# Fitting a minibinder against a strand and a helix

A protein surface where a strand lies beside a helix poses a mixed chemical problem. Backbone groups and polar side chains need hydrogen-bond partners if they give up water, while nearby hydrophobic side chains offer places to pack. Nucleoside-triphosphatase ENT58_04365, from the TACK group, presents such a surface to a 67-residue minibinder. All structures and binding effects here are computational predictions, not laboratory measurements.

Target sequence: MIIAITGRPGIGKSTVCLKVIDLLRNKGFKVGGVICPEIRECGVRVGFKVLDLISGKEGLLAHVKYSSPFTVGKYFVQLESFESVAIPALEDALNNADVIIFDEIGPMELKSKKVLDLLSFISNNVNKPLLIVVHWKIGSSIRNIISGDYQIFEVTFENRNTLPMLIFKLIVGGLKNGLA

Starting binder: MRIRMTPAGRRVFERVYRRLRARDPAFAERFAANFEAISRQAQQPLSEEVARALSQSFLDEFREERQ

Folding the sequences together gives this model.
């Protein structure tokens, strides 16, 4: 079962995702995969990191300072650093997690063919719930990346406080149906 | 039609709703209201897989409430 969430910048997509992670962990489920938090210096966003949800290992996804051949806006994408965390995180989740998270499929993460190919493989070949956060400009175009069947929800001001529980219920119900 | 579902998703919903209504009509209405709520938030009609998953979560809740 593949669940995607999308929405406008700043609406709280990652907050919804984090609340689902907390609900799952509080029920004793193993949650794996990656999230990509902002890096801020003196209140100014200067980059993004990648965090392995199982191991807690971190790496650099992108930064304004560390030059590279790959850019998105003012950010230089650190492909080797990103892949060094994300690939092992997704492989570990594939083998050892009950639920796999990927936050976010966006312009920076799209620079890595290796990560996208692994995510596509997981979406087609793994009978574990997959929760993905999708950049708003990509939206329903994720079918060019994720070829399995998926259900997509837009995060809005009206639903952002209730959507986490609904997604949690879907994931838990999907885990029970997947036990055969 | 209050709840957008694929034909296969609707068959799952109707089967579970009927079972719940026979035992506890008030719970059956909560079940239907939750399907409506998630259907309104989904960009597509609720699939069979989603209907089965959500139904399973409610059936588990139903058993727990009756203990």
């Amino acid at each position: 079962m593949i669940i995607a969430i999308t929405g406008r910048p700043g609406i709280g997509k990652s907050t919804v995702c984090l609340k689902v992670i907390d609900l799952l962990r509080n029920k004793g489920f193993k949650v794996g995969g990656v999230i990509c938090p902002e890096i801020r210096e003196c209140g100014v966003r200067v980059g993004f990191k990648v965090l392995d949800l199982i191991s807690g290992k971190e790496g650099l996804l992108a930064h304004v300072k560390y030059s590279s051949p790959f850019t998105v806006g003012k950010y230089f994408v650190q492909l080797e650093s990103f892949e060094s965390v994300a690939i092992p995180a997704l492989e570990d989740a594939l083998n050892n997690a009950d639920v796999i998270i990927f936050d976010e499929i966006g312009p920076m993460e799209l620079k890595s063919k290796k990560v996208l190919d692994l995510l596509s493989f997981i979406s087609n070949n793994v009978n574990k719930p997959l929760l993905i956060v999708v950049h708003w400009k990509i939206g329903s175009s994720i079918r060019n990346i994720i070829s399995g069947d998926y259900q997509i929800f837009e995060v809005t001001f009206e639903n952002r406080n209730t959507l986490p529980m609904l997604i949690f219920k879907l994931i838990v119900g999907g885990l029970k149906n997947g036990l055969a | 039609m209050r709840i957008r579902m694929t034909p296969a998703g609707r068959r799952v919903f109707e089967r579970v709703y009927r079972r719940l209504r026979a035992r506890d009509p008030a719970f059956a209405e909560r079940f239907a209201a939750n399907f409506e709520a998630i259907s309104r938030q989904a960009q597509q009609p609720l699939s069979e897989e989603v209907a089965r998953a959500l139904s399973q979560s409610f059936l588990d809740e139903f058993r727990e409430e009756r203990q």

Every substitution is in the binder. Each design is made from, and compared with, the best one so far, called the baseline.

## 1. Ala42→Phe/Gln44→Tyr/Ala53→Lys

In the binder's loop, Ala42 rests on target Phe153, and Gln44 hydrogen-bonds with target Tyr150, Gln151 and Ile152. Ala53, in helix 3, meets target Leu170 and Gly173. Replacing all three is predicted to weaken binding greatly, and no reliable bound arrangement emerges. The larger side chains may crowd the interface, but none can be blamed individually.

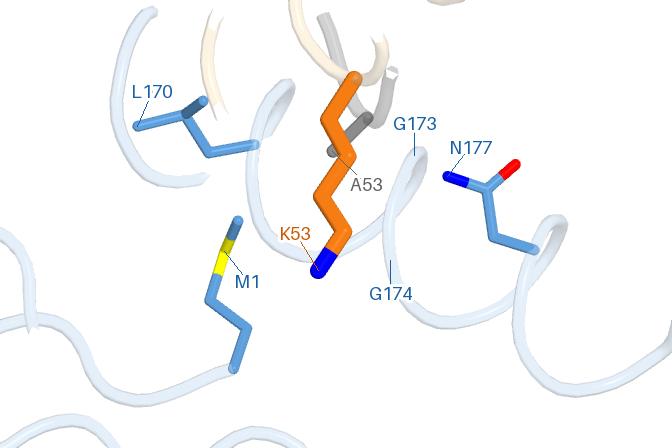
Ala53→Lys near target Leu170, Gly173 and Asn177, with the old side chain gray, the new one orange and target residues blue. Here and below, any dashes link polar atoms that lie close in one sampled model; the text counts only contacts that most of the models share.

## 2. Gln44→Glu

The Gln44 side chain hydrogen-bonds to the backbone of target Tyr150 and Ile152. Glutamate leaves predicted binding about the same, so the baseline stands. Those side-chain bonds disappear while the residue's backbone bond to target Gln151 remains, suggesting that the side-chain amide contributes little.

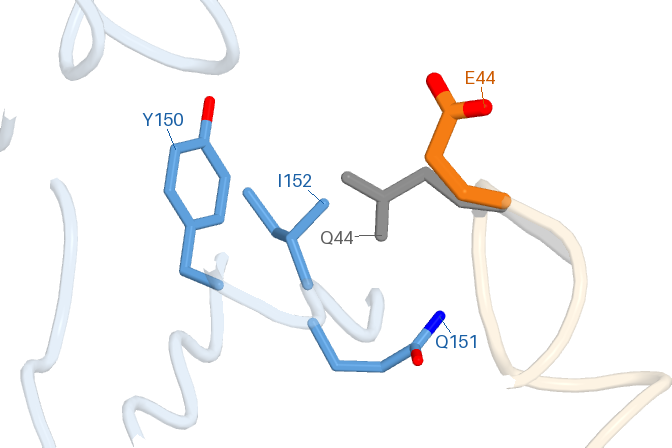
Gln44→Glu beside target Tyr150, Gln151 and Ile152.

## 3. Gln43→Leu

Loop residue Gln43 lies against target Ile152 and pairs with it backbone to backbone. Leucine is expected to help, and this design becomes the baseline. Leu43 keeps both interactions and also reaches target Glu154, although binder Ile38 and Gln44 lose some contact. A nonpolar side chain probably suits the neighboring isoleucine better than an amide does.

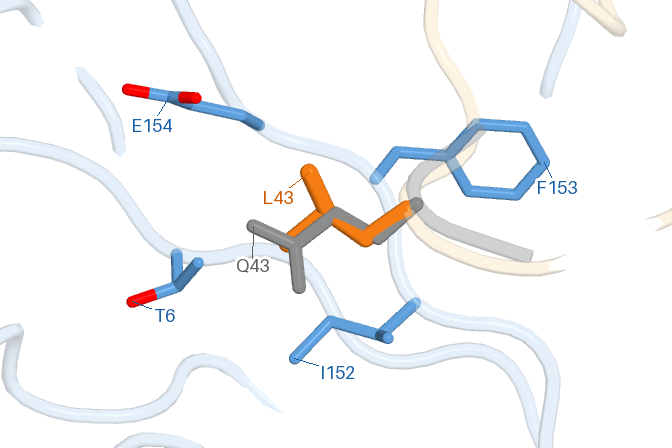
Gln43→Leu with target Thr6, Ile152, Phe153 and Glu154.

## 4. Gln44→Gly

Gln44 now touches target Ile152, and its backbone bonds to target Gln151. The predicted effect of glycine is negative, and the binder cannot be placed with confidence. Since glutamate is tolerated, the likely cost is lost packing or a floppier loop rather than the missing amide.

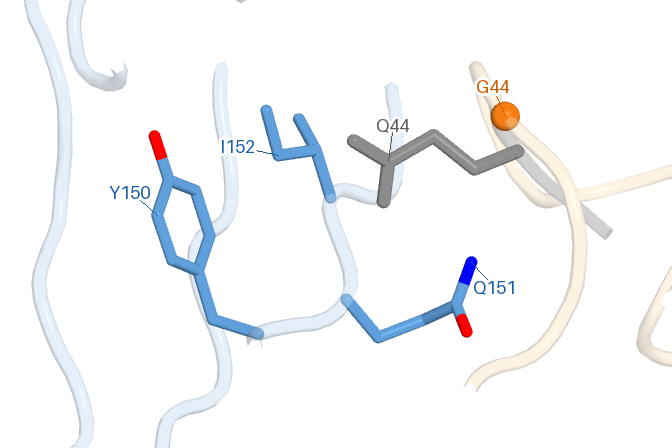
Gln44→Gly next to target Tyr150, Gln151 and Ile152.

## 5. Leu43→His

Leu43 covers target Ile152 and Glu154. Histidine here is predicted to weaken binding. It keeps those contacts and even adds a hydrogen bond to Glu154, but binder Gln44, Pro45 and Val50 lose interactions as others form. The new polar bonds may not repay the loss of leucine's hydrophobic surface.

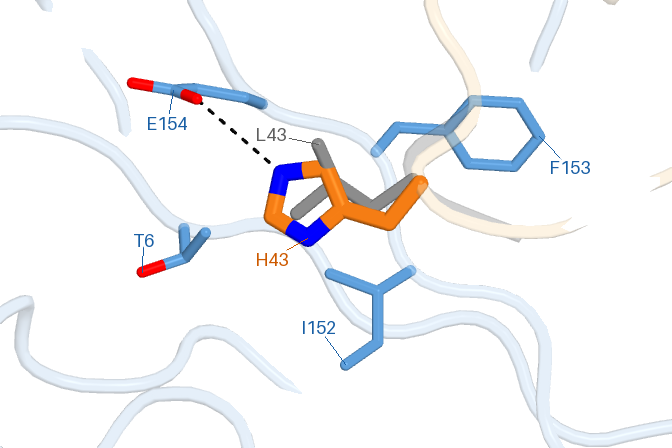
Leu43→His alongside target Ile152 and Glu154.

## 6. Asp60→Phe

Asp60, in helix 3, forms a salt bridge with target Lys176. Phenylalanine is expected to hurt badly, and it leaves no trustworthy model of the complex. Either the lost charge or a bulky ring in a polar setting could be responsible; this design cannot separate them.

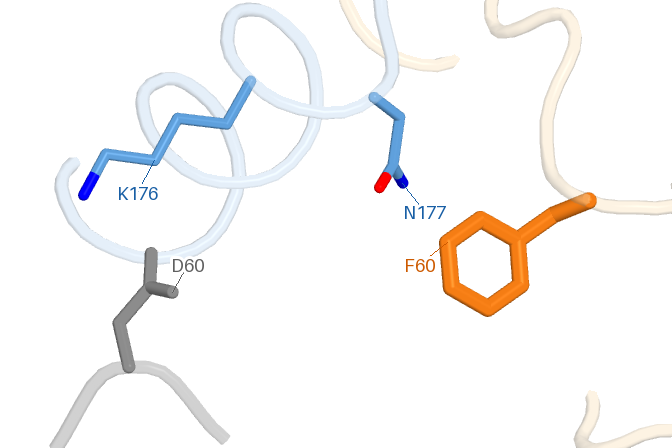
Asp60→Phe, laid onto the baseline's pose, with target Lys176 and Asn177.

## 7. Ser57→Asp

Ser57 sits in helix 3 against target Lys169. With aspartate, the predicted effect is strongly negative. An acid near a lysine looks attractive, yet the binder's position becomes uncertain. Perhaps the helices approach too closely to admit a larger, charged group and its surrounding water.

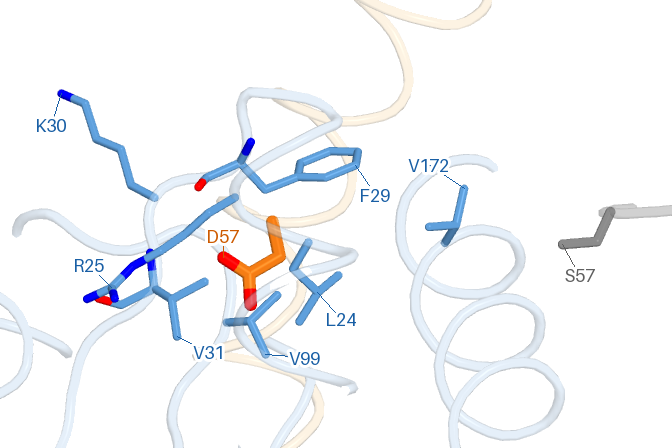
Ser57→Asp, laid onto the baseline's pose, with target residues including Arg25, Phe29, Lys30 and Val172.

## 8. Gln41→His

Gln41, in helix 2, hydrogen-bonds to target Asn159, touches target Leu163 and pairs with the backbone of target Glu154. Histidine is predicted to strengthen binding greatly and joins the baseline. Its partners are unchanged, while binder Ile38 regains target Leu170 and binder Gln44 adds hydrogen bonds. The rigid ring may hold the same interactions in better geometry, though the contacts do not fully explain so large a gain.

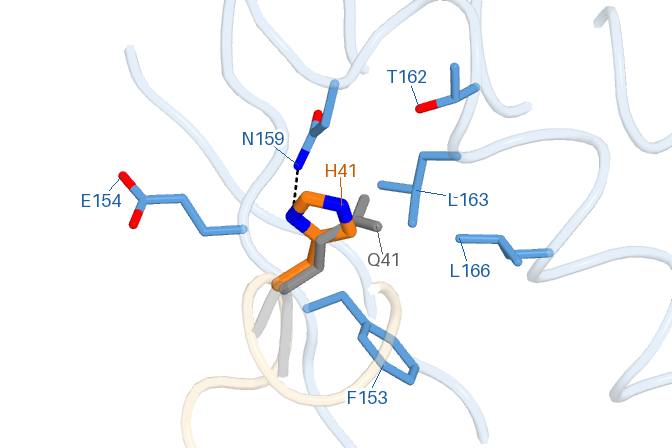
Gln41→His among target Phe153, Glu154, Asn159 and Leu163.

## 9. Gln44→Ile/Pro45→Gln/Asp60→Tyr

Gln44 and Pro45 both bond to target Gln151, and Asp60 pairs with target Lys176. Together, these substitutions are expected to hurt severely. No dependable complex results. Removing proline could loosen the loop, and tyrosine again puts a ring at position 60, but their shares of the damage are unknown.

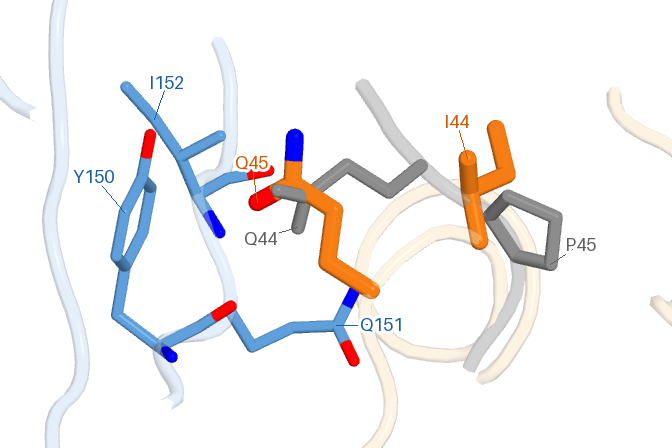
Gln44→Ile/Pro45→Gln, laid onto the baseline's pose, with target Tyr150, Gln151 and Ile152.

## 10. Leu46→Gln

Loop residue Leu46 only grazes target Gln151 and Phe153. Glutamine is predicted to weaken binding sharply, leaving the binding mode unresolved. Such light contact does not explain the loss; leucine may instead support the shape of the binder's own loop.

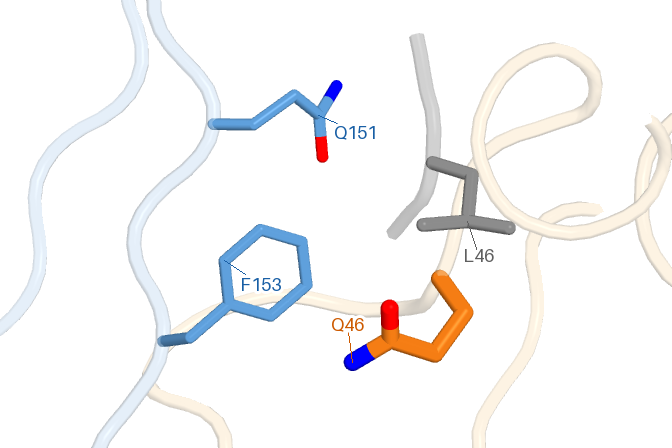
Leu46→Gln near target Gln151 and Phe153.

## 11. Asp60→Thr

Asp60 still makes its salt bridge to target Lys176. The predicted effect of threonine is roughly neutral, and aspartate stays. Thr60 scarcely reaches the lysine, while binder Gln56 gains contact with target Asn177. The salt bridge thus seems dispensable, which points to bulk or hydrophobicity as phenylalanine's problem in design 6.

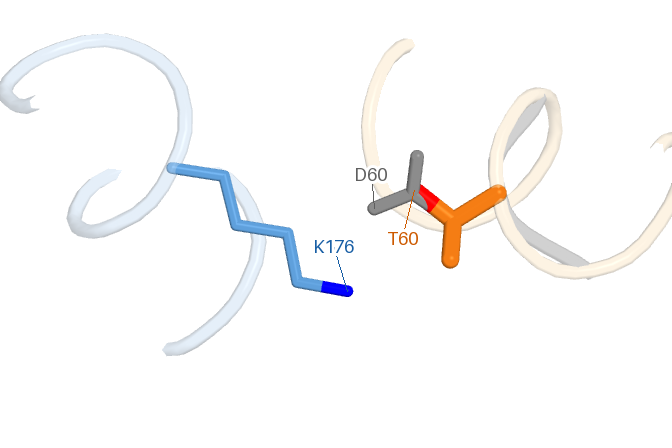
Asp60→Thr opposite target Lys176.

## 12. Val50→Thr

Val50, in helix 3, nestles against target Gln151 and Leu170. Threonine is expected to help and is carried forward. Similar in shape to valine, it preserves both contacts and adds a hydrogen bond to Gln151. That bond plausibly supplies the gain, even though binder Gln44 gives up bonds to target Gln151 and Ile152.

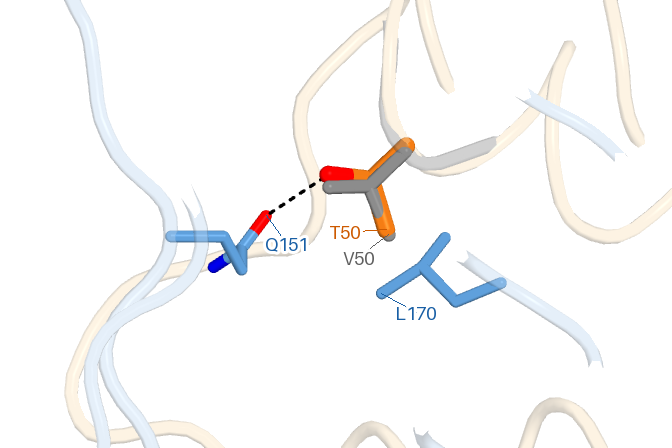
Val50→Thr with target Gln151 and Leu170.

## 13. His41→Phe/Thr50→Ile/Ala53→Tyr

His41 bonds to target Asn159, Thr50 bonds to target Gln151, and Ala53 lies on target Leu170 and Gly173. The combined predicted effect is strongly negative. Phe41 and Ile50 lose those hydrogen bonds, although Phe41 adds contact with target Leu166. Tyr53 leaves Leu170 and extends to target Met1, Gly174 and Asn177. The wider contact apparently cannot offset lost bonds or poorer fit, but no single cause is isolated.

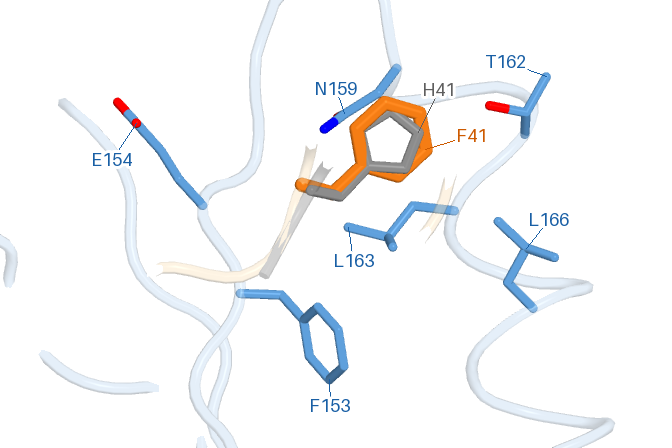
His41→Phe amid target Glu154, Asn159, Leu163 and Leu166.

## 14. Leu43→Trp

Leu43 lies across target Ile152 and Glu154. Tryptophan is expected to hurt considerably, with no convincing placement of the binder. Hydrophobicity alone seems insufficient here: the double ring may be too large to let the backbones pair.

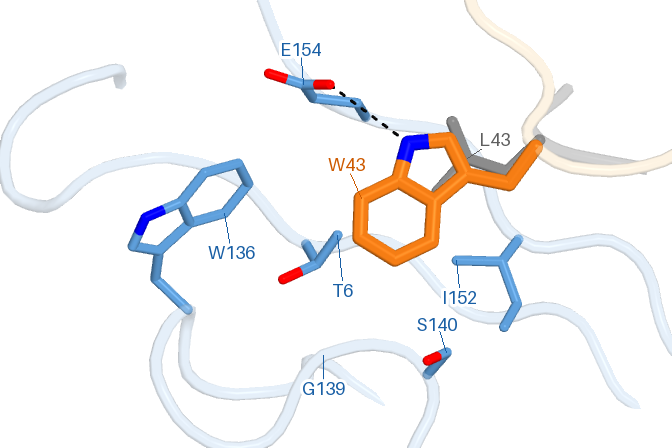
Leu43→Trp with target Thr6, Trp136, Ile152 and Glu154.

## 15. Ile38→Leu/Thr50→Val/Phe58→Leu

Ile38, in helix 2, contacts target Phe153, Leu166 and Leu170. In helix 3, Thr50 bonds to target Gln151 and Phe58 leans on target Lys169. This combination is predicted to strengthen binding, and all three substitutions enter the baseline.

Leu38 keeps Phe153 and Leu170, Val50 gives up the hydrogen bond, and Leu58 only brushes Lys169, which now bonds to binder Asn34. Given design 12, the benefit probably comes from position 38 or 58, though this design cannot assign it.

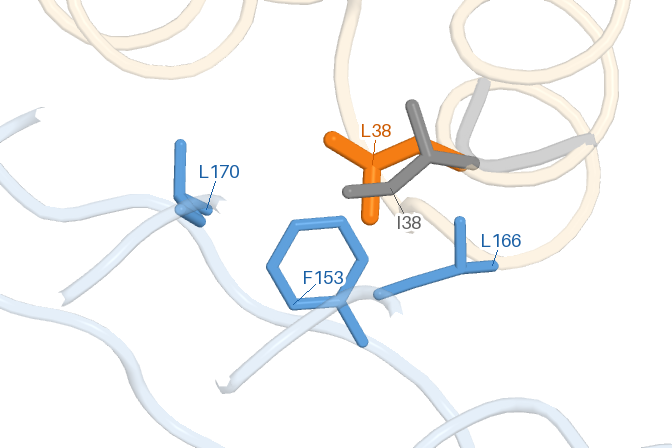
Ile38→Leu facing target Phe153, Leu166 and Leu170.

## 16. His41→Gln

His41 engages target Glu154, Asn159 and Leu163. Returning to glutamine is predicted to weaken binding. Gln41 keeps every partner and also touches target Phe153, so the contacts do not explain the result. As in design 8, histidine's shape or rigidity may be what matters.

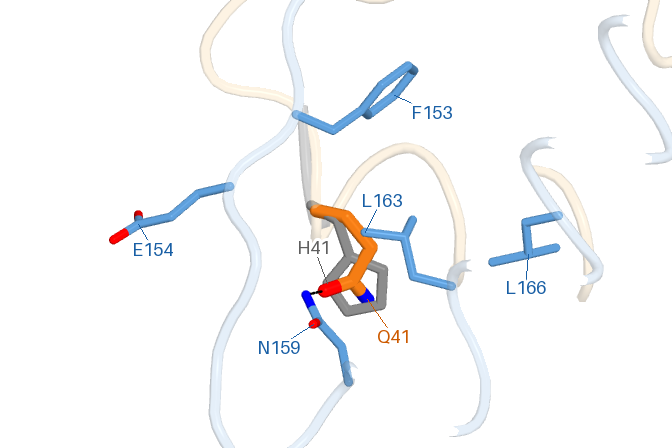
His41→Gln beside target Phe153, Glu154, Asn159 and Leu163.

## 17. Leu38→Ile

Leu38 rests on target Phe153 and Leu170. Restoring isoleucine alone has a large negative predicted effect. The binder shifts: Ile38 leaves Leu170 for target Thr162, Leu163 and Leu166, helix 2 picks up target Glu158, and binder His41 loses target Asn159. Isoleucine branches closer to the backbone, which may change how the helix sits. This comparison isolates leucine's value, at least in this baseline.

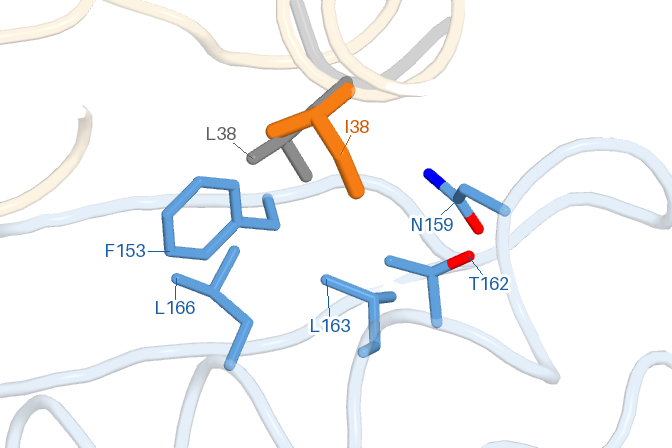
Leu38→Ile, with the old binder laid onto the new pose, near target Phe153, Thr162, Leu163 and Leu166.

## 18. Glu49→Ile/Val50→Arg/Ser57→Thr

Along helix 3, Glu49 touches target Met1, Val50 meets target Gln151 and Leu170, and Ser57 bonds to the backbone of target Lys169. Changing all three is expected to hurt. Those contacts survive, Arg50 adds interactions including a salt bridge to target Asp149, and Thr57 also bonds to the backbone of target Gly173. The contacts therefore do not explain the loss, although desolvating and immobilizing arginine is one possible cost.

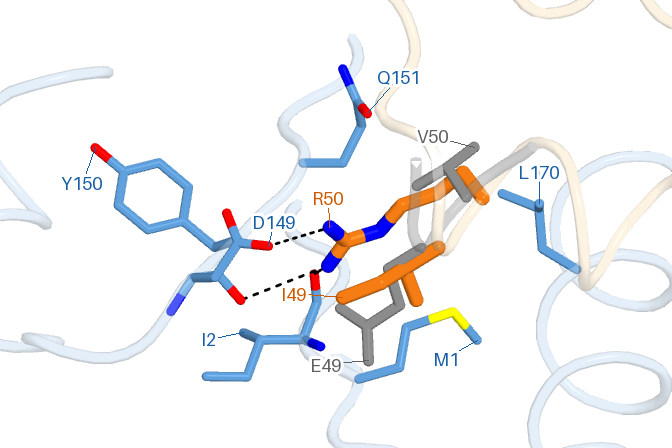
Glu49→Ile/Val50→Arg with target Met1, Asp149, Gln151 and Leu170.

## The resulting binder

Design 15 is the best overall, with far stronger predicted binding than the start and a confidently modelled interface. It differs from the start by Ile38→Leu/Gln41→His/Gln43→Leu/Phe58→Leu.

Final sequence: MRIRMTPAGRRVFERVYRRLRARDPAFAERFAANFEALSRHALQPLSEEVARALSQSLLDEFREERQ

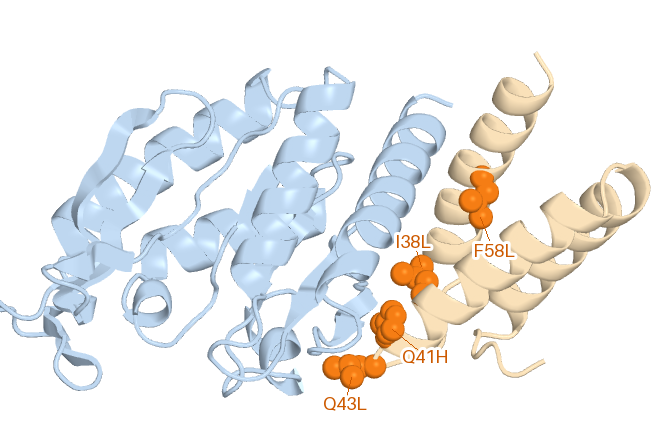
The whole final complex, with the target pale blue, the binder pale orange and side chains that differ from the start as orange spheres.

## What this target wants

The predictions favor leucine at binder position 38, against target Phe153 and Leu170, and histidine at 41, bonded to target Asn159. At 43 they favor a medium-sized nonpolar side chain over target Ile152, with leucine ahead of glutamine, histidine and tryptophan. The backbones of binder residues 41 and 43 pair with the target strand, and the following loop bonds to target Gln151. That loop fares best with Leu46 retained and glutamine or glutamate, rather than glycine, at 44.

In binder helix 3, the favored designs keep small residues, Ala53 and Ser57, against the target helix, though position 53 is never varied alone. Position 50 accepts valine or threonine, with threonine ahead in the only direct comparison. Position 60 accepts aspartate or threonine.

The predictions argue against aspartate at 57, aromatic rings at 60 and great bulk at 43. Throughout, they appear to reward side chains that fit the existing arrangement more than those that simply add contacts.